# Substitutions in a nanobody against a DUF6318 protein

The target is a DUF6318 domain-containing protein from Cellulomonas carbonis.

Target sequence: MVVLAGVATACSAQEAEPAPTPTPPLEEVTHSPEPSPEPTPAPSPPQPTAAMQIADPAGAEAAAAYFIELFLYTMESGDTGPWDRASDPACDFCRASSEEATSIRTSDQRYVDLGLTVTDVGLIRFEDAVGTFLVEVAYDSRGVEIRSEQGEVVDTRAEGSAFLALEIGYLPGDGWHLVGAQRLSESVR

Starting nanobody (the binder), numbered sequentially along the chain: EVQLVESGGGLVQAGGSLRLSCAASGSNSRILDMRWYRQAPGKQRELVASITSGGSTNYVDSVKGRFTISRDNAENTLYLQMNSLKPEDTAVYYCWDIRFFPFPDDYWGQGTQVTVSS

Predicted starting complex, target first:
């Protein structure tokens, strides 16, 4: 004679005789104040594409577009790891970008509507002397704000169209590296 | 917004000297990697010198040994000491902060005119 089945049913239905003991709200159990609104974490870093597996003009063009996406991820997330690993030590732009991303994150600032949309990519030339590809990237930028934790605008970037020349290299076993960047006043292709 | 203002240009005889200044102001006015550019009439803007936040410098060949880029981080100010000036150094000189580099912003101020007479 097992009492557990009949009693268990009564316990689950009638042992909680005061139905007014709701399950404690999860928030109340923590007793911590609800945290301030935090930036939504950025998605995972962009991944290399299949075209980037080959160290040729098409691979270099794909790598150039990839570096723009990686820049956006880095600035938005503050995660400089993938950027720094893909950066050549001689790249001043790479180091400045890493420093800026770190400064934004450590100051509790954030980009709002950050975006650079690549509109064209094309090889300018291969630099035989150093073994690097020089790739032109045309892009559109949205109007971008940088805001403090309190939501005040502390800096801006204009909307518009522009051109970069990216110097990129390929190291067997390591892949593509950003070696440098130069702003162009106009397309050179 | 960071604002960069160039000054210290003028008219000088060949072989003379000038010292250019670039002051950064606004919220987040700390200067990072900085550059001097120049633009002669009818020419494209060209790099002259650069200095990293850590103080490492680089120069184009035509100015090596004559020009010295420097910075004062306490004053958020960039300098270009120009010695042994030549008529081909005649241009409008601009400073530039590398952190704006990938954005389409044109942060070029009015610059400062340097004119070197023969």

Every structure and binding outcome here is a prediction from computer modelling, and none has been measured.

1. The binder's Phe103, in CDR3, has no assignable contacts because the starting design cannot be placed reliably on the target. Going by predicted binding, would I regret ordering Phe103 to Ile? Prediction: Probably; binding gets worse. Ile is still hydrophobic but gives up the aromatic ring. This design has no reliable placement either, so contacts cannot explain the decline.

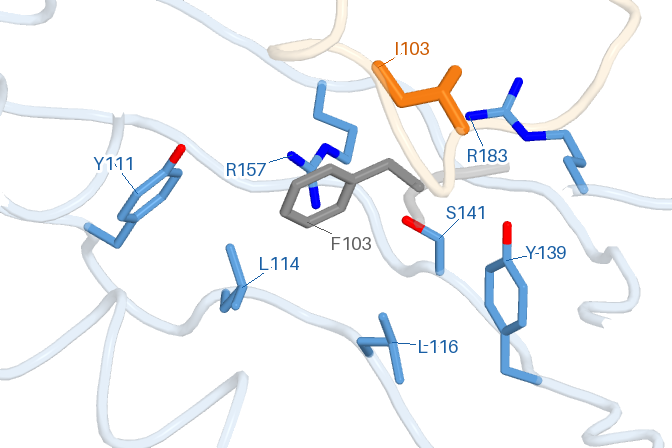
Phe103 to Ile, with the old side chain in gray, the new one in orange and target residues, including Leu114, Leu116 and Arg157, in blue. Dashes in these pictures mark polar contacts in a single prediction; some don't hold up in repeat predictions, and the text doesn't count them.

2. Phe103 to Tyr alters the same unplaced CDR3 residue in the starting binder. Is its predicted effect on affinity enhancing, neutral or detrimental? Prediction: Detrimental. Tyr keeps the ring and adds a hydroxyl. The position may prefer a wholly nonpolar ring, but with the docking still uncertain this is only a guess.

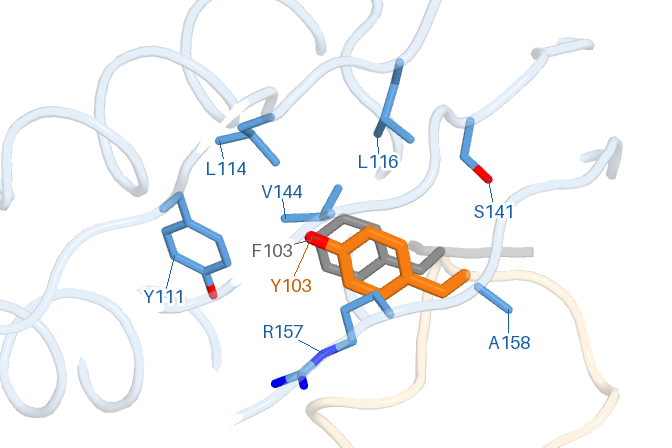
Phe103 to Tyr, shown with target Leu114, Leu116, Val144 and Arg157.

3. The binder's Phe101, also in CDR3, has no established partners on the target. Would Phe101 to Lys be expected to help or hurt the interaction? Prediction: Hurt. No dependable binding arrangement emerges. Lys puts a positive charge in place of a hydrophobic ring, which would be costly if this position needs to be buried.

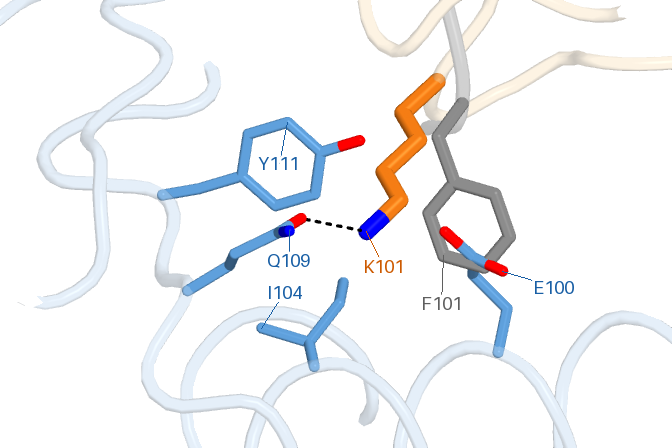
Phe101 to Lys, with the old binder laid onto the new pose, shown with target Glu100, Ile104, Gln109 and Tyr111.

4. The binder's Arg35 lies in CDR1, and its contacts in the starting design are unknown. Assess whether Arg35 to Lys damages predicted binding. Prediction: It doesn't; binding stays about the same. Lys preserves the positive charge, but neither version docks convincingly, so the tie says little about what a formed interface would need. The starting design remains the best design so far.

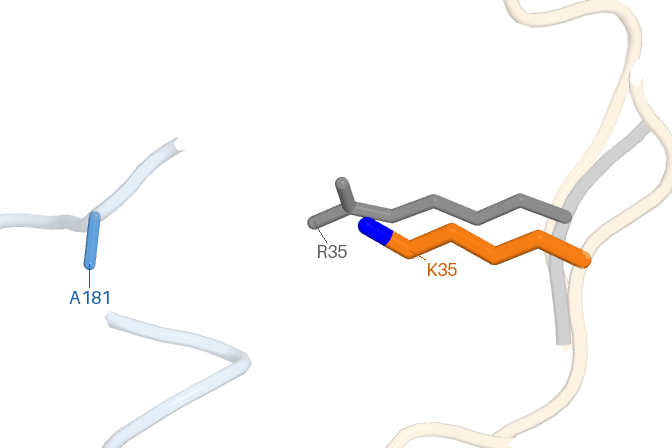
Arg35 to Lys, shown with target Ala181.

5. The binder's Pro102 sits in CDR3, with no contacts that can be trusted. Is Pro102 to Arg an order I'd regret, as far as predicted binding goes? Prediction: Probably; binding weakens. Arg adds length and charge while removing proline's restraint on the backbone. The model remains too uncertain to show whether either matters.

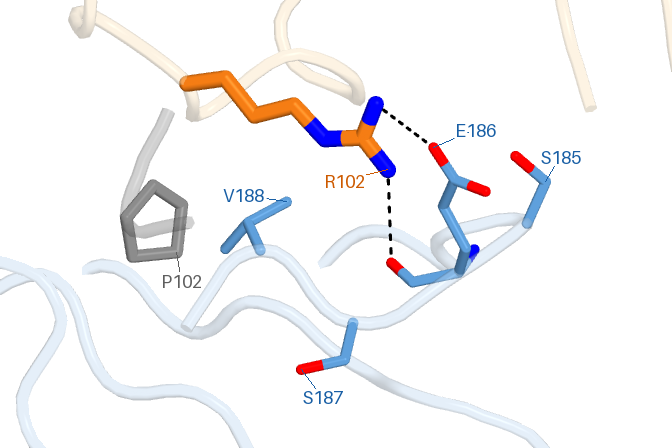
Pro102 to Arg, with the old binder laid onto the new pose, shown with target Ser185, Glu186, Ser187 and Val188.

6. The binder's Arg99 is another CDR3 residue whose partners are unresolved. Classify the predicted effect of Arg99 to Trp on affinity: enhancing, neutral or detrimental? Prediction: Detrimental. A flexible, charged side chain becomes a bulky aromatic one. The binder still has no settled position, so the loss cannot be traced to a contact.

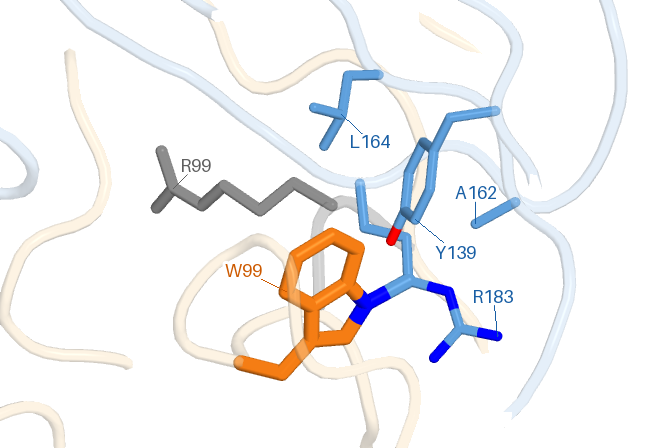
Arg99 to Trp, with the old binder laid onto the new pose, shown with target Tyr139, Ala162, Leu164 and Arg183.

7. Pro102 to Leu returns to the binder's CDR3 proline, whose contacts are still undefined. Would it help or hurt the modelled interaction? Prediction: Neither, really. Leu fares about as well as Pro, where Arg fares worse, which hints at a preference for nonpolar side chains. The docking remains unreliable, and the substitution is not kept.

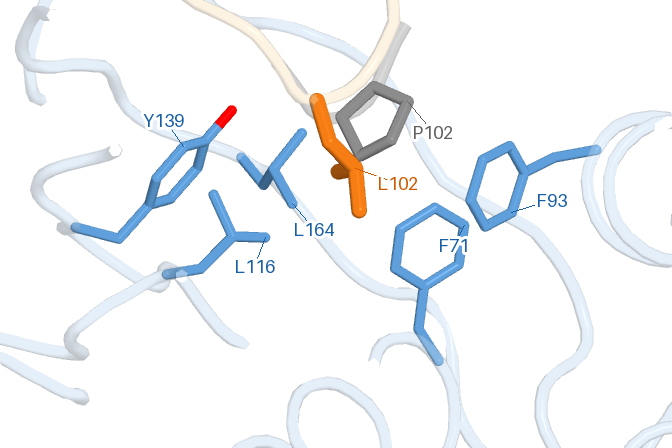
Pro102 to Leu, shown with target Phe71, Phe93, Leu116, Tyr139 and Leu164.

8. The binder's other CDR3 proline, Pro104, likewise has no known contacts in the starting design. Assess whether Pro104 to Met damages predicted binding. Prediction: It does; binding suffers. Met may leave the loop too flexible, although there is no trustworthy complex in which to check that idea.

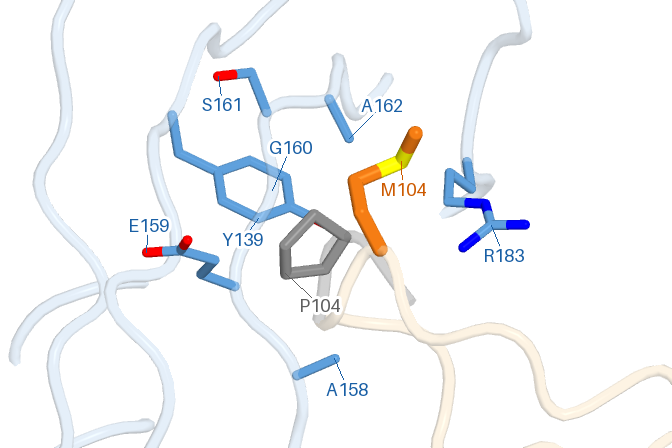
Pro104 to Met, shown with target Ala158, Glu159, Gly160 and Ser161.

9. Phe101 to Leu changes the starting binder's CDR3 at a residue with no defined partners. Would I regret ordering it, judging by predicted binding? Prediction: No, binding improves greatly. The binder now docks with confidence, and Leu101 rests against the target's Phe93, Gln182 and Arg183. Since both Phe and Lys do less well, the site probably needs a hydrophobic side chain more compact than an aromatic ring. This becomes the best design so far, and Leu101 is carried forward.

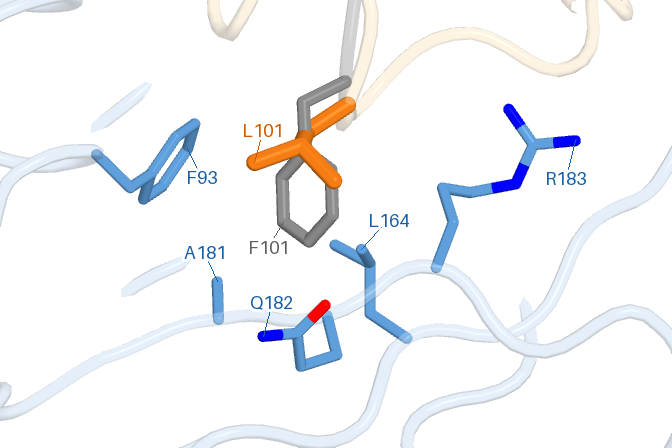
Phe101 to Leu, shown with target Phe93, Leu164, Ala181, Gln182 and Arg183.

10. With Leu101 in place, the binder's Arg35 in CDR1 forms a salt bridge with Asp92 on a target helix. Is Arg35 to Lys predicted to be enhancing, neutral or detrimental for affinity here? Prediction: Detrimental. Lys35 makes no lasting contact with the target. The binder's Leu101 gains a backbone hydrogen bond to target Arg183, but binder Asp33, Phe103 and Asp105 lose their packing against target Ala96, Phe71 and Arg157, respectively. Charge alone seems insufficient, and Arg's longer reach and broad guanidinium group probably secure the bridge. The same substitution may look neutral in design 4 because there is no settled interface to disturb.

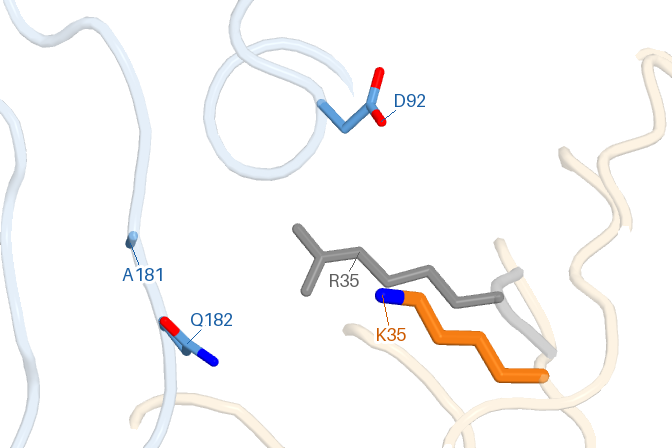
Arg35 to Lys, shown with target Asp92, Ala181 and Gln182.

11. The binder's Phe100, in CDR3, lies against Arg157 on a target strand. Would Phe100 to Tyr help or hurt the predicted interaction? Prediction: Help. Tyr100 keeps the contact with Arg157 and adds a hydrogen bond to target Asp155. This charged patch probably suits a ring with a polar tip, which can lie along the arginine while reaching the carboxylate. Tyr100 joins Leu101 in the best design so far.

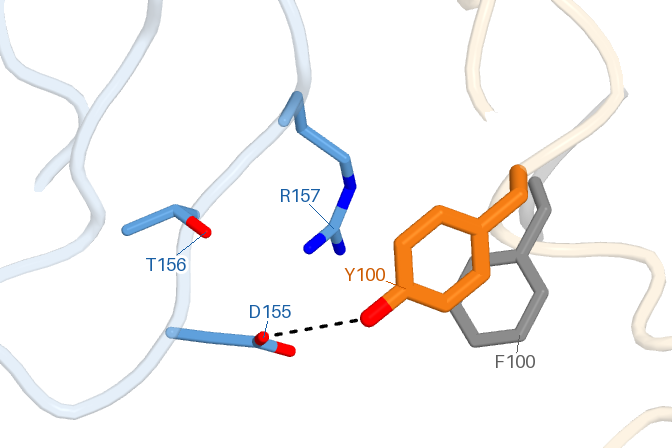
Phe100 to Tyr, shown with target Asp155, Thr156 and Arg157.

12. The binder's Asp105, in CDR3, touches target Arg157 and Ala158 and hydrogen-bonds to the Ala158 backbone, while its own backbone bonds to target Arg183. Assess whether Asp105 to Asn damages predicted binding. Prediction: It doesn't; binding is essentially stable. Asn105 retains the packing and the bond to Ala158. The bond to Arg183 goes, and a salt bridge appears between binder Arg99 and target Glu100. Size and hydrogen bonding therefore seem to matter more here than negative charge. With no clear gain, Asp105 stays.

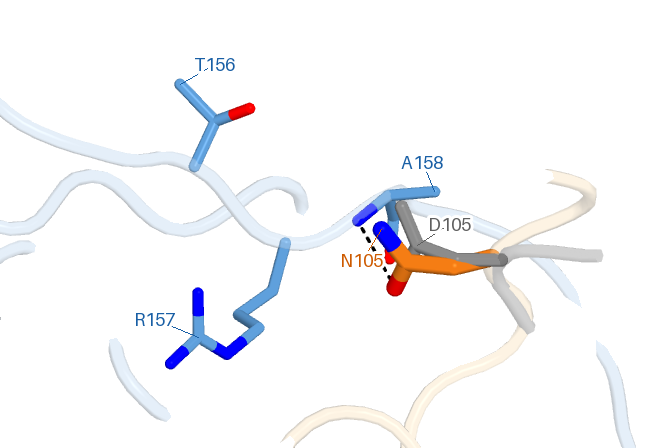
Asp105 to Asn, shown with target Thr156, Arg157 and Ala158.

13. The binder's Pro104, in CDR3, nestles against target Ser141, Ala158, Glu159 and Gly160. On predicted binding, is Pro104 to Tyr something I'd regret ordering? Prediction: Very probably; binding gets much worse. Tyr104 makes a backbone hydrogen bond to Ser141 and lies along target Glu159, Gly160 and Ser161. It no longer touches Ala158, and binder Tyr100 loses its bond to target Asp155. Together with the Met result, this suggests that a compact, rigid proline holds the loop in a shape that fits the target.

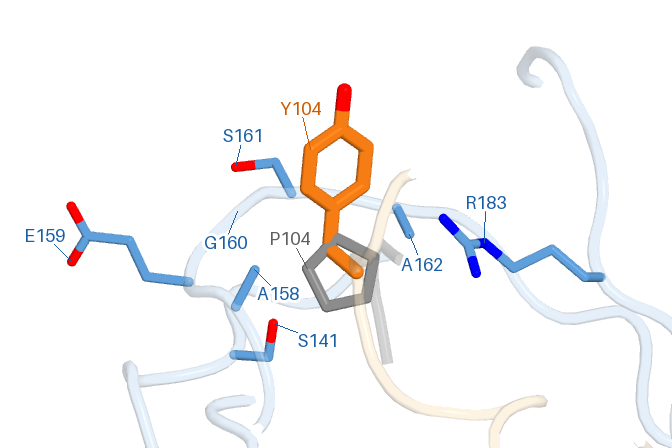
Pro104 to Tyr, shown with target Ser141, Ala158, Glu159, Gly160 and Ser161.

14. In the best design so far, the binder's CDR3 residue Phe103 contacts target Phe71, Leu114, Leu116 and Arg157, and its backbone hydrogen-bonds to target Arg183. Classify the predicted effect of Phe103 to Gln on affinity: enhancing, neutral or detrimental? Prediction: Strongly detrimental. The binder can no longer be placed reliably. A polar amide is probably a poor substitute for a ring in this largely hydrophobic pocket. The earlier, less certain declines with Ile and Tyr fit a need for both the shape and the nonpolar character of Phe.

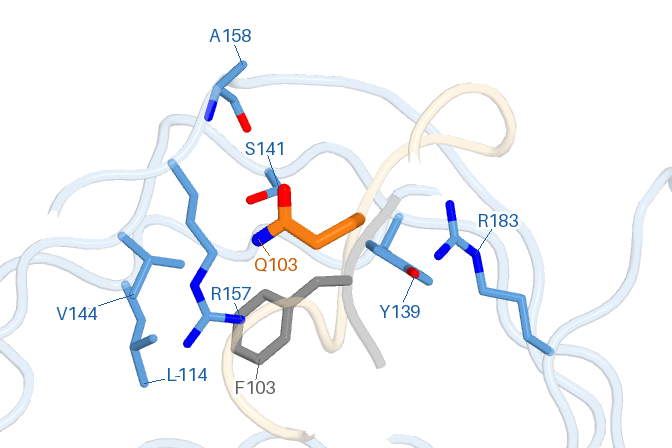
Phe103 to Gln, shown with target Leu114, Tyr139, Val144, Arg157 and Arg183.

15. The binder's Leu101, in CDR3, now sits against target Phe93, Leu164 and Ala181. Would Leu101 to Phe, with Tyr100 present, be expected to help or hurt the interaction? Prediction: Hurt, and badly. Restoring the original residue leaves the docking uncertain again, so Tyr100 cannot make up for the loss of Leu. This mirrors design 9 and supports the inference that the hydrophobic site accommodates a branched chain better than a larger, flat ring.

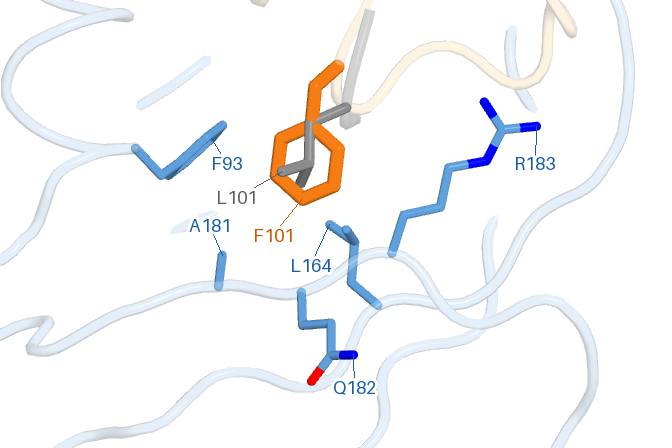
Leu101 to Phe, shown with target Phe93, Leu164, Ala181, Gln182 and Arg183.

16. The binder's Asp105, in CDR3, lies against target Arg157 and Ala158, with hydrogen bonds to Ala158 and Arg183. Assess whether Asp105 to Tyr damages predicted binding. Prediction: It does; binding suffers severely. Tyr105 keeps only the packing against Ala158. Farther away, binder Ser50 loses its hydrogen bond and packing with target Asp92, and binder Ile98 parts from target Ala96. New links do not compensate: binder Asp33 and Arg99 form salt bridges with target Arg95 and Glu100, respectively, and the backbone of binder Glu1 bonds to target Asp155. Because Asn is tolerated, the likely problem is the ring's bulk shifting the binder, rather than the lost charge.

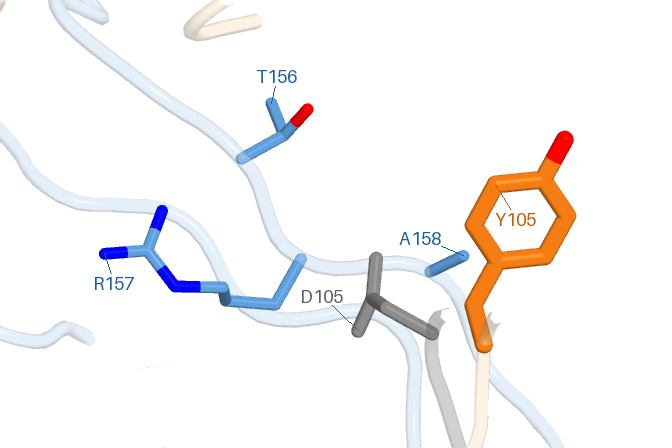
Asp105 to Tyr, shown with target Thr156, Arg157 and Ala158.

17. The binder's Asp33, in CDR1, rests on Ala96 of a target helix, close to the target's negatively charged Glu99. Would predicted binding make me regret ordering Asp33 to Ser? Prediction: No, binding improves greatly. Ser33 only grazes Ala96 and Glu99, so the gain probably comes from removing the repulsion between two carboxylates. A small, neutral side chain may also leave Glu99 freer to hydrogen-bond with the binder's CDR2. Ser33 is kept.

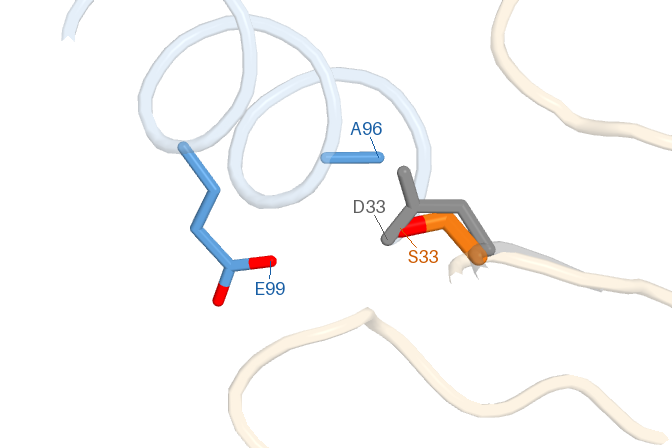
Asp33 to Ser, shown with target Ala96 and Glu99.

Design 17 is the best overall. It carries Asp33 to Ser, Phe100 to Tyr and Phe101 to Leu, has a confidently modelled interface, and is predicted to bind far better than the starting nanobody.

Final sequence: EVQLVESGGGLVQAGGSLRLSCAASGSNSRILSMRWYRQAPGKQRELVASITSGGSTNYVDSVKGRFTISRDNAENTLYLQMNSLKPEDTAVYYCWDIRYLPFPDDYWGQGTQVTVSS

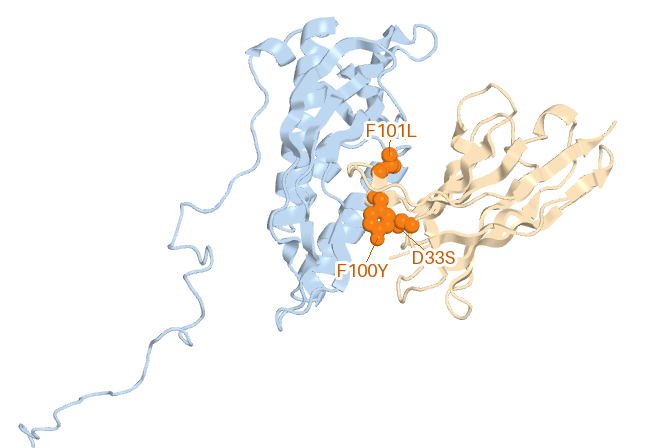
The whole final complex, with the target in pale blue, the binder in pale orange and the side chains that differ from the start as orange spheres.

The predictions favor a binder whose CDR3 fits closely into the target's hydrophobic surface. That means a compact, aliphatic Leu at binder position 101 against target Phe93, and Phe at binder position 103 against target Phe71, Leu114 and Leu116. The binder's Pro102 also contacts target Phe71 and Phe93, while its Pro104 fits against target Ser141, Ala158 and Gly160. The backbones of binder Tyr100, Phe103 and Asp105 hydrogen-bond to target Arg183, and that of Pro102 to target Tyr139.

Around this core, the predictions favor well-matched polar residues. Binder position 100 does better with Tyr than Phe beside target Arg157, although the bond to target Asp155 is absent from the final model, where binder Arg99 forms a salt bridge with Asp155. Binder position 105 suits a short hydrogen-bonding side chain, Asp or Asn, next to target Ala158. Position 35 favors Arg, which bridges to target Asp92, and position 33 favors a small, neutral residue near target Glu99. In CDR2, the binder's Ser50 hydrogen-bonds to target Asp92, its Thr52, Ser53 and Gly54 to Glu99, and its Ser56 and Asn58 to Arg95, though no substitution tests these contacts.

The binder features that the predictions most clearly disfavor are a negative charge at position 33, Lys at 35, Phe at 101, a polar side chain at 103, and a bulky ring at 104 or 105.